# Tuning a minibinder against a bacterial nucleotidyltransferase domain

The starting design is a helical minibinder of 74 residues, set against a bacterial nucleotidyltransferase domain-containing protein.

Target: MVERLRARLPELLRVLPVRLAVLFGSYAKGTYTVASDVDLLVVYAGRPREDVFAVVKKVMALRGLEPHVYSEGEYLAVKPTIDRMIEGGVVLLRDTGNDPDQEGRPPAATAPAG

Starting binder: QSEREREVEKLISIAVQIIELMEELGEPSEEFIEFLIESFYRYPSSEAIKNFIKQLEKMKEFLEEEVREARRQQ

In silico complex, binder last:
């Protein structure tokens, strides 16, 4: 599961400025069945988008995916609850200001040498 | 009643339950209410509303468990 999600995240980053992605729930705890949902937190930079569920589901291309999608602003509003929900989850991506957001600022070339 | 109207009613019901659970836990609900109001008008399609409902159902289930744990400690 983790490998499948990590393989798709680069494609998601091409269309959504993801700042945090966490696998949580039964798949993260190893208690899943074939009927279990795949709970994935996705926090993205910028203003809230109307199409965010469709974008995440289409790009991740995973049957049974249950995306929990928040803009950064929305995440802050519900952060105490969400952080408890994802406790013990598998962090797939965490980027809290190293990448530029998409609101008119050009990307900074901050790739470390080697 | 249209499918969208039924889904909106379901969303409101779930949101009210989450607020009640937050209040029982002693957690402030004002920012969550603002989040709901802004989100309520954002999802124009029935499919988007269904996904948002599923997201809130998971939050509700989590909070229900926390309330059960809190009650056991009282």
């Amino acid at each position: 599961m983790v490998e499948r999600l990590r393989a798709r995240l680069p494609e998601l980053l091409r269309v959504l400025p993801v700042r945090l992605a966490v696998l949580f729930g039964s798949y993260a705890k190893g208690t899943y069945t074939v009927a279990s949902d795949v709970d994935l937190l996705v926090v993205y930079a910028g203003r809230p988008r109307e199409d965010v569920f469709a974008v995440v589901k289409k790009v991740m291309a995973l049957r049974g995916l249950e995306p929990h999608v928040y803009s950064e602003g929305e995440y802050l509003a519900v952060k105490p609850t969400i952080d408890r929900m994802i406790e013990g989850g598998v962090v797939l991506l965490r980027d809290t200001g190293n990448d530029p957001d998409q609101e008119g600022r050009p990307p900074a070339a901050t790739a470390p040498a080697g | 009643q249209s499918e969208r109207e039924r889904e909106v009613e379901k969303l409101i019901s779930i949101a009210v339950q989450i607020i009640e659970l937050m209040e029982e836990l002693g957690e402030p609900s004002e920012e969550f209410i603002e989040f709901l109001i802004e989100s309520f008008y954002r999802y124009p399609s029935s499919e988007a509303i269904k996904n948002f409902i599923k997201q809130l159902e998971k939050m509700k289930e989590f909070l229900e468990e926390e309330v059960r744990e809190a009650r056991r400690q009282q």

The binder's third helix supplies most of the interface, running from the target's F53, across the strand bearing H68 and Y70, to a helical patch at T81, R84 and M85. Its second helix lies near the target's E74 and V78, and the loop between the two reaches the target's P48 and E50.

All structures and binding effects here come from computation rather than measurement. Each variant is built on, and compared with, the best design so far, called the current lead. Mutations are always in the binder.

## F35->V

F35, in the second helix, rests against the target's Y70, E74 and V78. With F35->V, the binder is predicted to bind less strongly, so the starting design stays the lead. Valine reaches only E74. New contacts appear elsewhere, but they apparently cannot replace a ring that spans this patch.

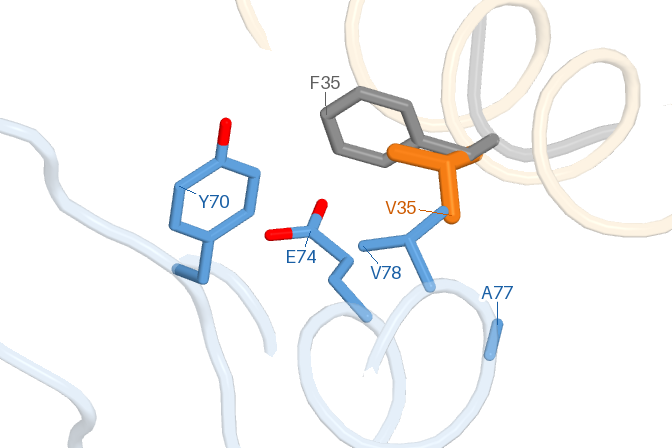
F35->V beside the target's Y70, E74, A77 and V78, with the old side chain gray, the new one orange and target residues blue. Throughout, dashed lines are the polar contacts of just the one model drawn; the text counts only contacts that most of the models share.

## F62->W

F62, in the third helix, lies against the target's R84 and M85. F62->W makes predicted binding much weaker and is dropped. The variant cannot be placed on the target with confidence, so its contacts are unknown. Tryptophan may simply be a poor fit here.

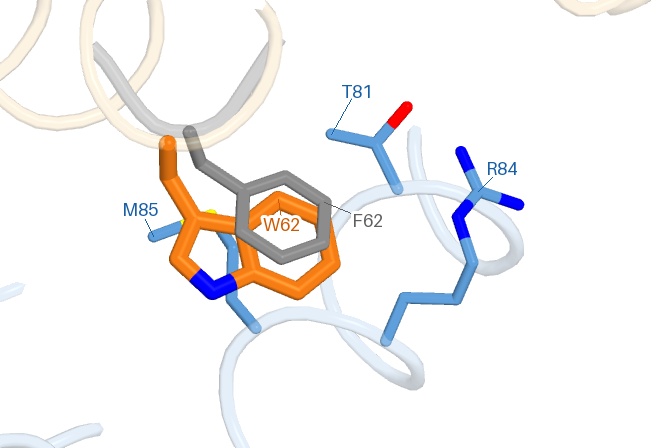
F62->W near the target's T81, R84 and M85.

## K58->R and E66->Y

In the third helix, K58 forms a salt bridge with the target's D37 and touches H68, while the binder's E66 pairs with the target's R84. If K58->R and E66->Y are introduced, binding is expected to weaken, and the lead stands.

Arginine keeps H68 but switches to the target's D39. Tyrosine hydrogen-bonds to the backbone of R84, and the binder's F62 loses touch with that arginine. Giving up the R84 salt bridge could be the cost, though the two mutations cannot be separated.

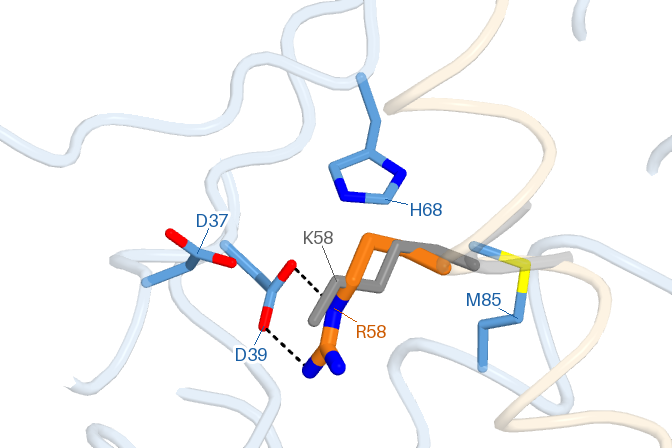
K58->R among the target's D37, D39, H68 and M85.

## K54->R

K54, in the third helix, forms a salt bridge with the target's E66 but also sits near the like-charged K57. When it comes to K54->R, predicted binding gets better, and this variant becomes the current lead.

Arginine keeps the salt bridge and lies closely against the glutamate, with the approach to K57 no longer apparent. The binder's K58 also adds a salt bridge to the target's D39. The longer, flatter side chain probably presents its charge better to this acidic patch.

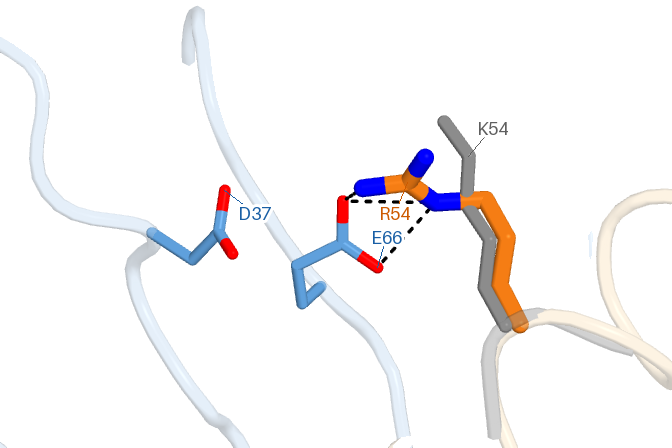
K54->R with the target's D37 and E66.

## S39->K and R54->Y

S39, in the second helix, only grazes the target's E74, while R54 pairs with the target's E66. Introducing S39->K and R54->Y sharply lowers predicted affinity, and neither is kept.

Lysine gains a salt bridge to E74. Tyrosine touches the target's F53 and hydrogen-bonds to E66, but carries no charge. The binder's R42 also loses the contacts with the target's R49 and E50 that it has in the lead. Either disruption might outweigh the gains.

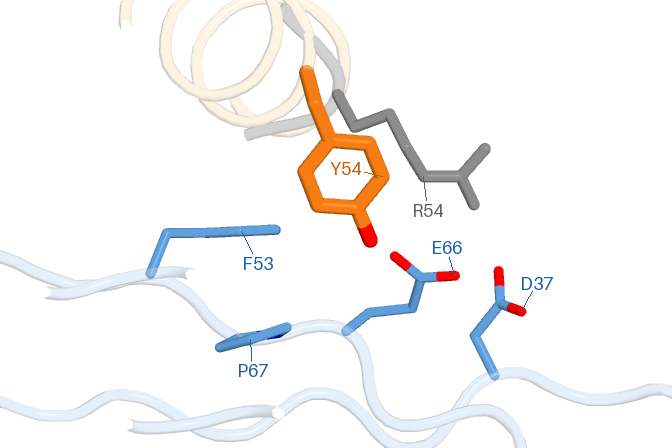
R54->Y near the target's D37, F53, E66 and P67.

## F62->Y

F62 sits on the target's R84 and M85. Edited by F62->Y, the binder is predicted to bind far less strongly, so phenylalanine stays. Tyrosine retains M85 but loses R84, and the binder's K58 lets go of the target's D37. An added hydroxyl is a small change, which suggests this site is particular about shape and polarity.

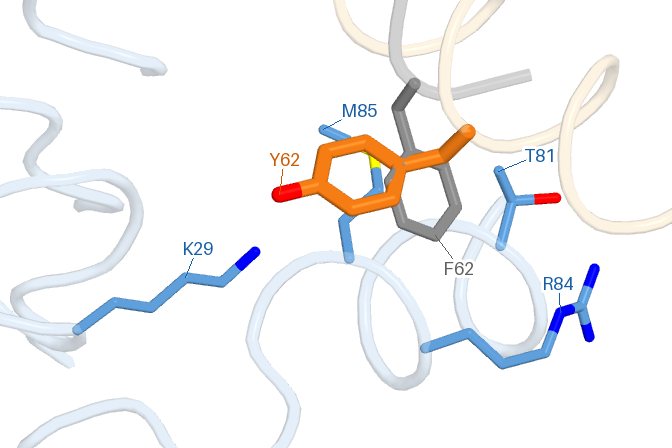
F62->Y with the target's K29, T81, R84 and M85.

## K58->S

In the current lead, K58 pairs with the target's D37 and D39 and leans on H68. K58->S makes computed binding weaker and is set aside. Serine merely brushes the target's H68 and M85. Short and neutral, it cannot make salt bridges to the aspartates, which likely explains the drop.

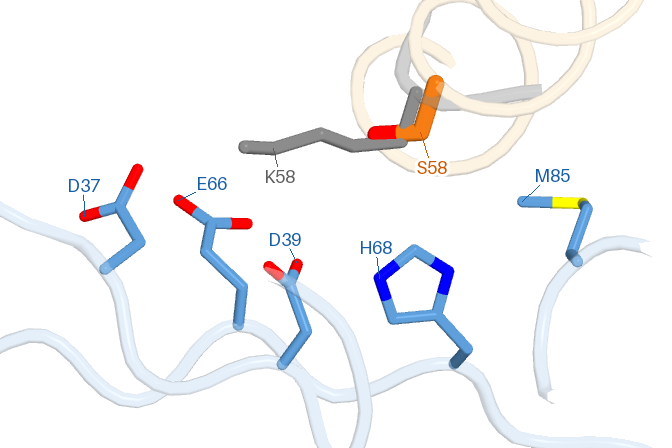
K58->S among the target's D37, D39, E66, H68 and M85.

## F32->W and Y43->P

F32, in the second helix, lightly touches the target's A77 and V78. Y43, in the loop, rests on the target's E50 and F53. If F32->W and Y43->P go in together, binding is predicted to weaken greatly, and the lead is unchanged.

Tryptophan settles against V78, but proline hardly reaches E50, and the binder's F35 slips off the target's Y70 and V78. Proline removes an aromatic ring and restricts the loop's backbone, while tryptophan may displace F35. Either could be responsible.

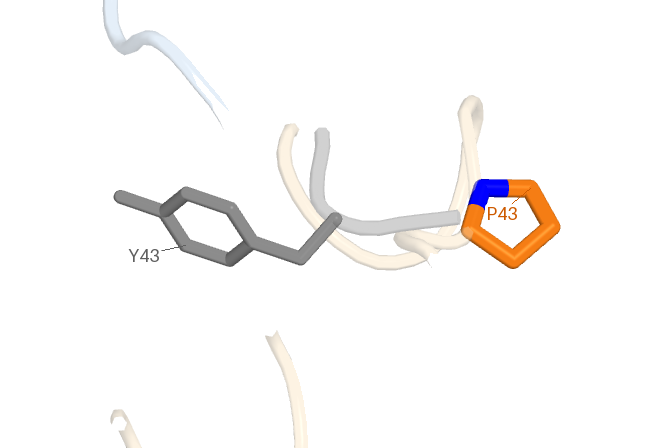
Y43->P, with the old binder overlaid on the new pose and no target residue near enough to draw.

## L63->M

L63, in the third helix, contacts the target's T81. With L63->M, modelled binding gets worse, so leucine stays. Methionine still contacts T81, and the binder's F32 even gains the target's V78. The contacts do not explain this result.

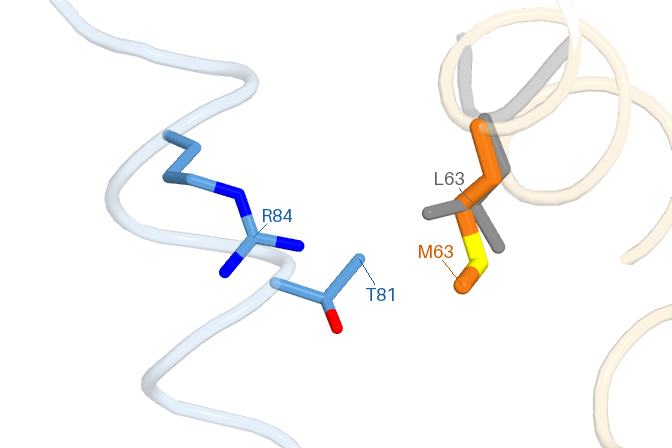
L63->M beside the target's T81 and R84.

## R54->M and Q55->L

R54 pairs with the target's E66. Its neighbor Q55 touches the target's F53, H68 and Y70 and hydrogen-bonds to the backbone of V69. Introducing R54->M and Q55->L greatly lowers predicted affinity, and both are discarded.

Methionine still touches E66 and leucine still touches H68 and Y70, but the salt bridge and hydrogen bonding vanish. The binder's Y43 and F52 also lose the target's F53. This stretch seems to need polar partners, which nonpolar side chains of similar size cannot provide.

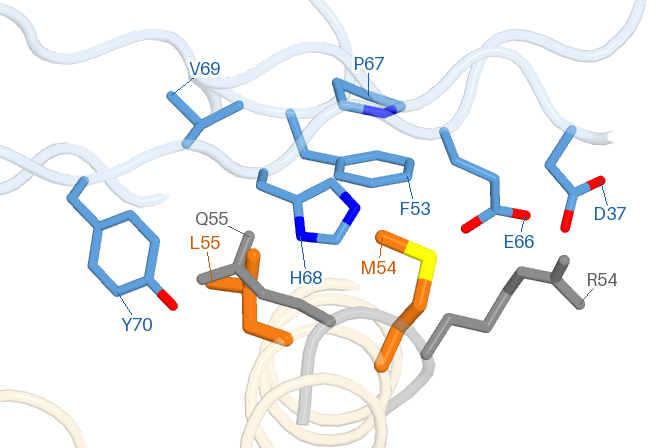
Q55->L and R54->M facing the target's D37, F53, E66, P67, H68, V69 and Y70.

## S39->N and A48->S

S39 skims the target's E74, and A48, in the third helix, skims the target's E50 and F53. After S39->N and A48->S, the binder is expected to bind less strongly, so the lead holds.

Asparagine hydrogen-bonds to E74, and serine to the backbone of E50. However, the binder's R42 loses the target's R49 and E50, and K58 loses the target's D39. The new bonds may come at the expense of more useful contacts.

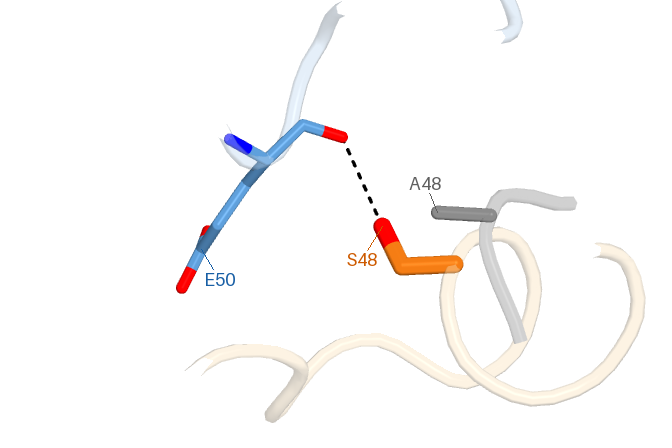
A48->S next to the target's E50.

## A48->Q and N51->D

A48 makes only glancing contact with the target's E50 and F53. N51, a turn further along, touches F53 and hydrogen-bonds to the target's K57. Together, A48->Q and N51->D make predicted binding stronger, and this variant becomes the current lead.

Glutamine hydrogen-bonds to both the backbone and side chain of E50. Aspartate, nearly the same shape as asparagine, keeps F53 and turns the K57 contact into a salt bridge. Both changes plausibly help, but neither is tested alone.

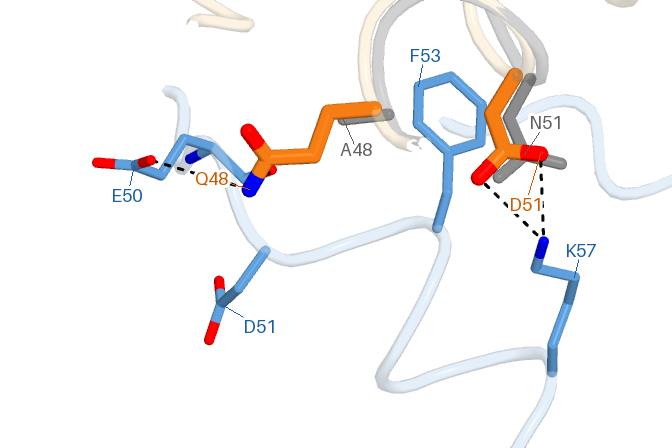
N51->D and A48->Q with the target's E50, D51, F53 and K57.

## S45->R

S45, in the loop before the third helix, has no lasting contact with the target. If S45->R is introduced, binding is predicted to weaken severely, so serine stays. No reliable bound arrangement emerges, and contacts offer no explanation. Serine often caps the start of a helix, so its role may be structural.

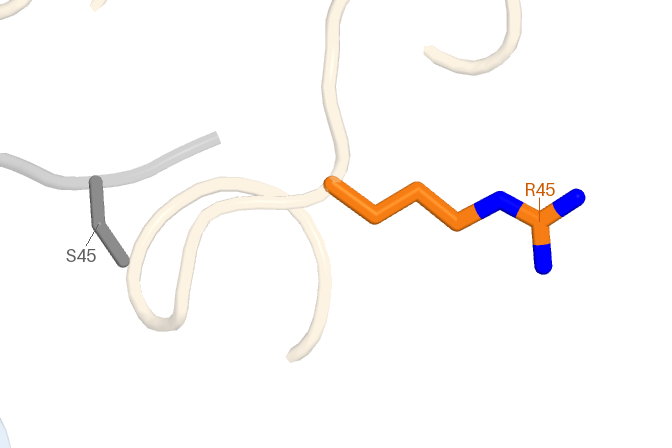
S45->R overlaid on the earlier design's pose, with no target residue near enough to draw.

## E31->G

E31, in the second helix, lies against the target's A77. When it comes to E31->G, computed binding gets better, and this variant takes over as the current lead.

Glycine only grazes the target's A77 and V78, so new contacts do not account for the gain. Removing a charged side chain from beside a nonpolar patch may help, even though glycine usually destabilizes helices.

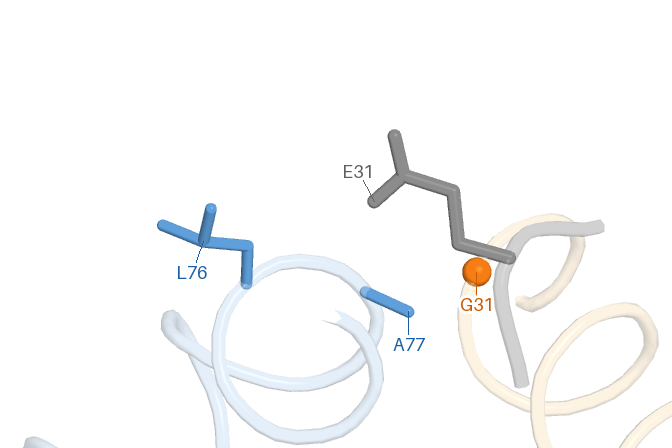
E31->G near the target's L76 and A77.

## Y43->N and D51->T

Y43 covers the target's E50 and F53, while the binder's D51 touches F53 and pairs with the target's K57. Introducing Y43->N and D51->T steeply lowers predicted affinity, and neither is carried forward.

Asparagine makes no consistent contact. Threonine keeps F53 but loses the salt bridge, and the binder's F52 and Q55 come away from F53. The cluster around that target ring appears to loosen, with each mutation's share unknown.

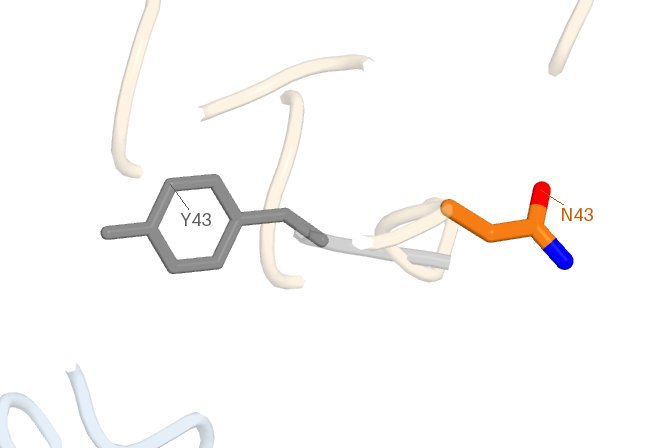
Y43->N, with the old binder overlaid on the new pose and no target residue close enough to show.

## R42->Y and Q48->N

R42, in the loop, runs along the target's P48, R49 and E50 and forms a salt bridge with E74. Q48 hydrogen-bonds to the backbone of E50. With R42->Y and Q48->N, the binder is predicted to bind less strongly, so the lead stays.

Asparagine preserves the backbone bond, whereas tyrosine keeps only P48. That makes position 42 the likelier cause.

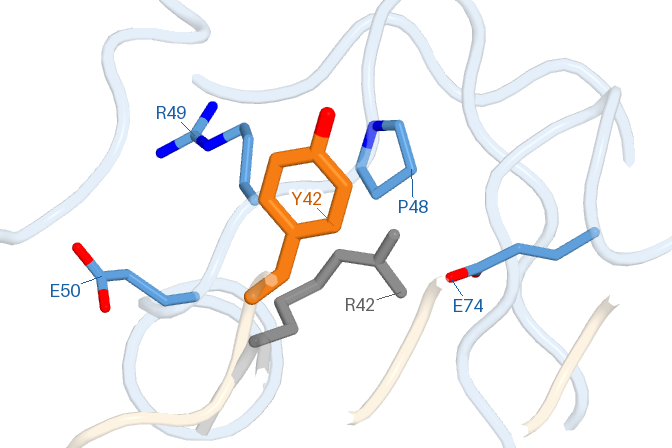
R42->Y, in the variant with Q48->N, beside the target's P48, R49, E50 and E74.

## F62->S

F62 still lies against the target's R84 and M85. F62->S makes modelled binding much weaker and is not kept. Serine touches only M85, and the binder's R54 now sits near the target's like-charged K57. Larger, more polar and smaller replacements have all fared badly, suggesting a close fit for phenylalanine.

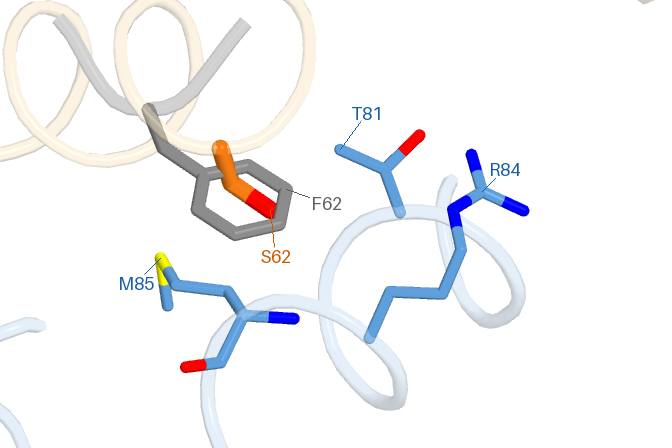
F62->S near the target's T81, R84 and M85.

## R42->Y

R42 links the target's P48, R49 and E50 with E74. If R42->Y is introduced alone, binding is expected to weaken, and arginine stays. Tyrosine again holds only P48. This mutation is therefore enough to lower the prediction without Q48->N, probably because a neutral ring lacks arginine's charge and flexible reach.

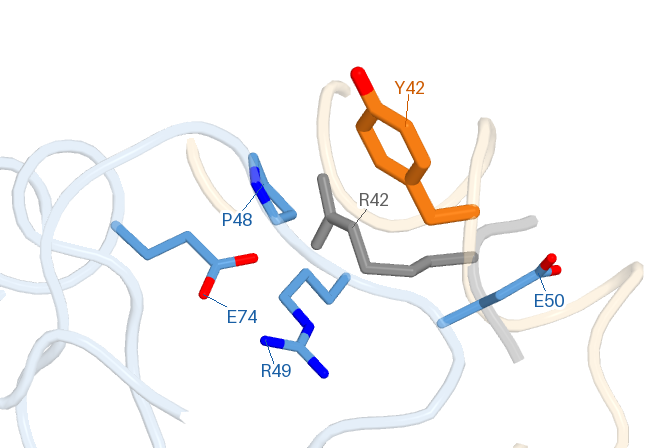
R42->Y with the target's P48, R49, E50 and E74.

## R42->Y and K58->L

R42 pairs with the target's E74, and K58 with the target's D37 and D39. With R42->Y and K58->L, predicted binding gets much worse, leaving the lead in place.

Tyrosine scarcely touches the target's E50, leucine keeps only the target's H68, and the binder's Y43 loses the target's F53. The drop exceeds that for R42->Y alone, so K58->L appears to add to it, likely by removing the salt bridges to the aspartates.

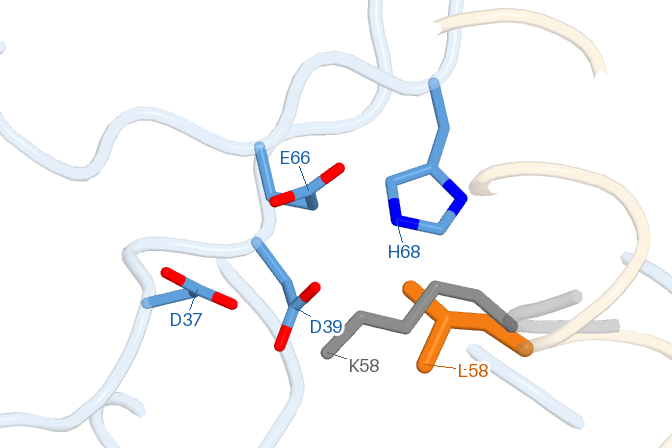
K58->L among the target's D37, D39, E66 and H68.

## What this target wants from a binder

The best design carries E31->G, A48->Q, N51->D and K54->R. It is predicted to bind far better than the starting design, with a confidently modelled interface.

Final binder: QSEREREVEKLISIAVQIIELMEELGEPSEGFIEFLIESFYRYPSSEQIKDFIRQLEKMKEFLEEEVREARRQQ

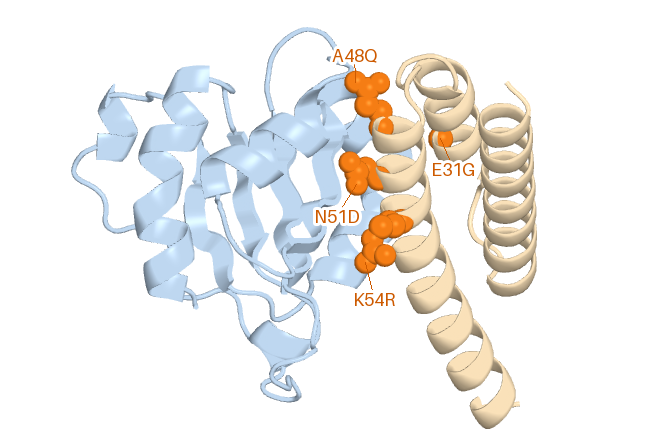
The final complex, with the target pale blue, the binder pale orange and side chains that differ from the start as orange spheres.

The predictions favor matched charges. On the binder, that means R42 for the target's E74, R54 for its E66, K58 for its D37 and D39, and D51 for its K57. The binder's E27 and E66 both pair with the target's R84.

They also favor well-fitted nonpolar side chains: F35 over the target's Y70 and V78, L63 at its T81, and especially F62 against its R84 and M85. The binder's Y43 at the target's F53, Q55 at the V69 backbone and Q48 at the E50 backbone look worth keeping, though they were changed only in pairs. At position 31, glycine is preferred to glutamate.

The predictions argue against replacing F62, shrinking F35, putting arginine at position 45, or trading salt bridges for neutral contacts. A new contact is no guarantee of a better prediction, particularly when established ones slip away elsewhere.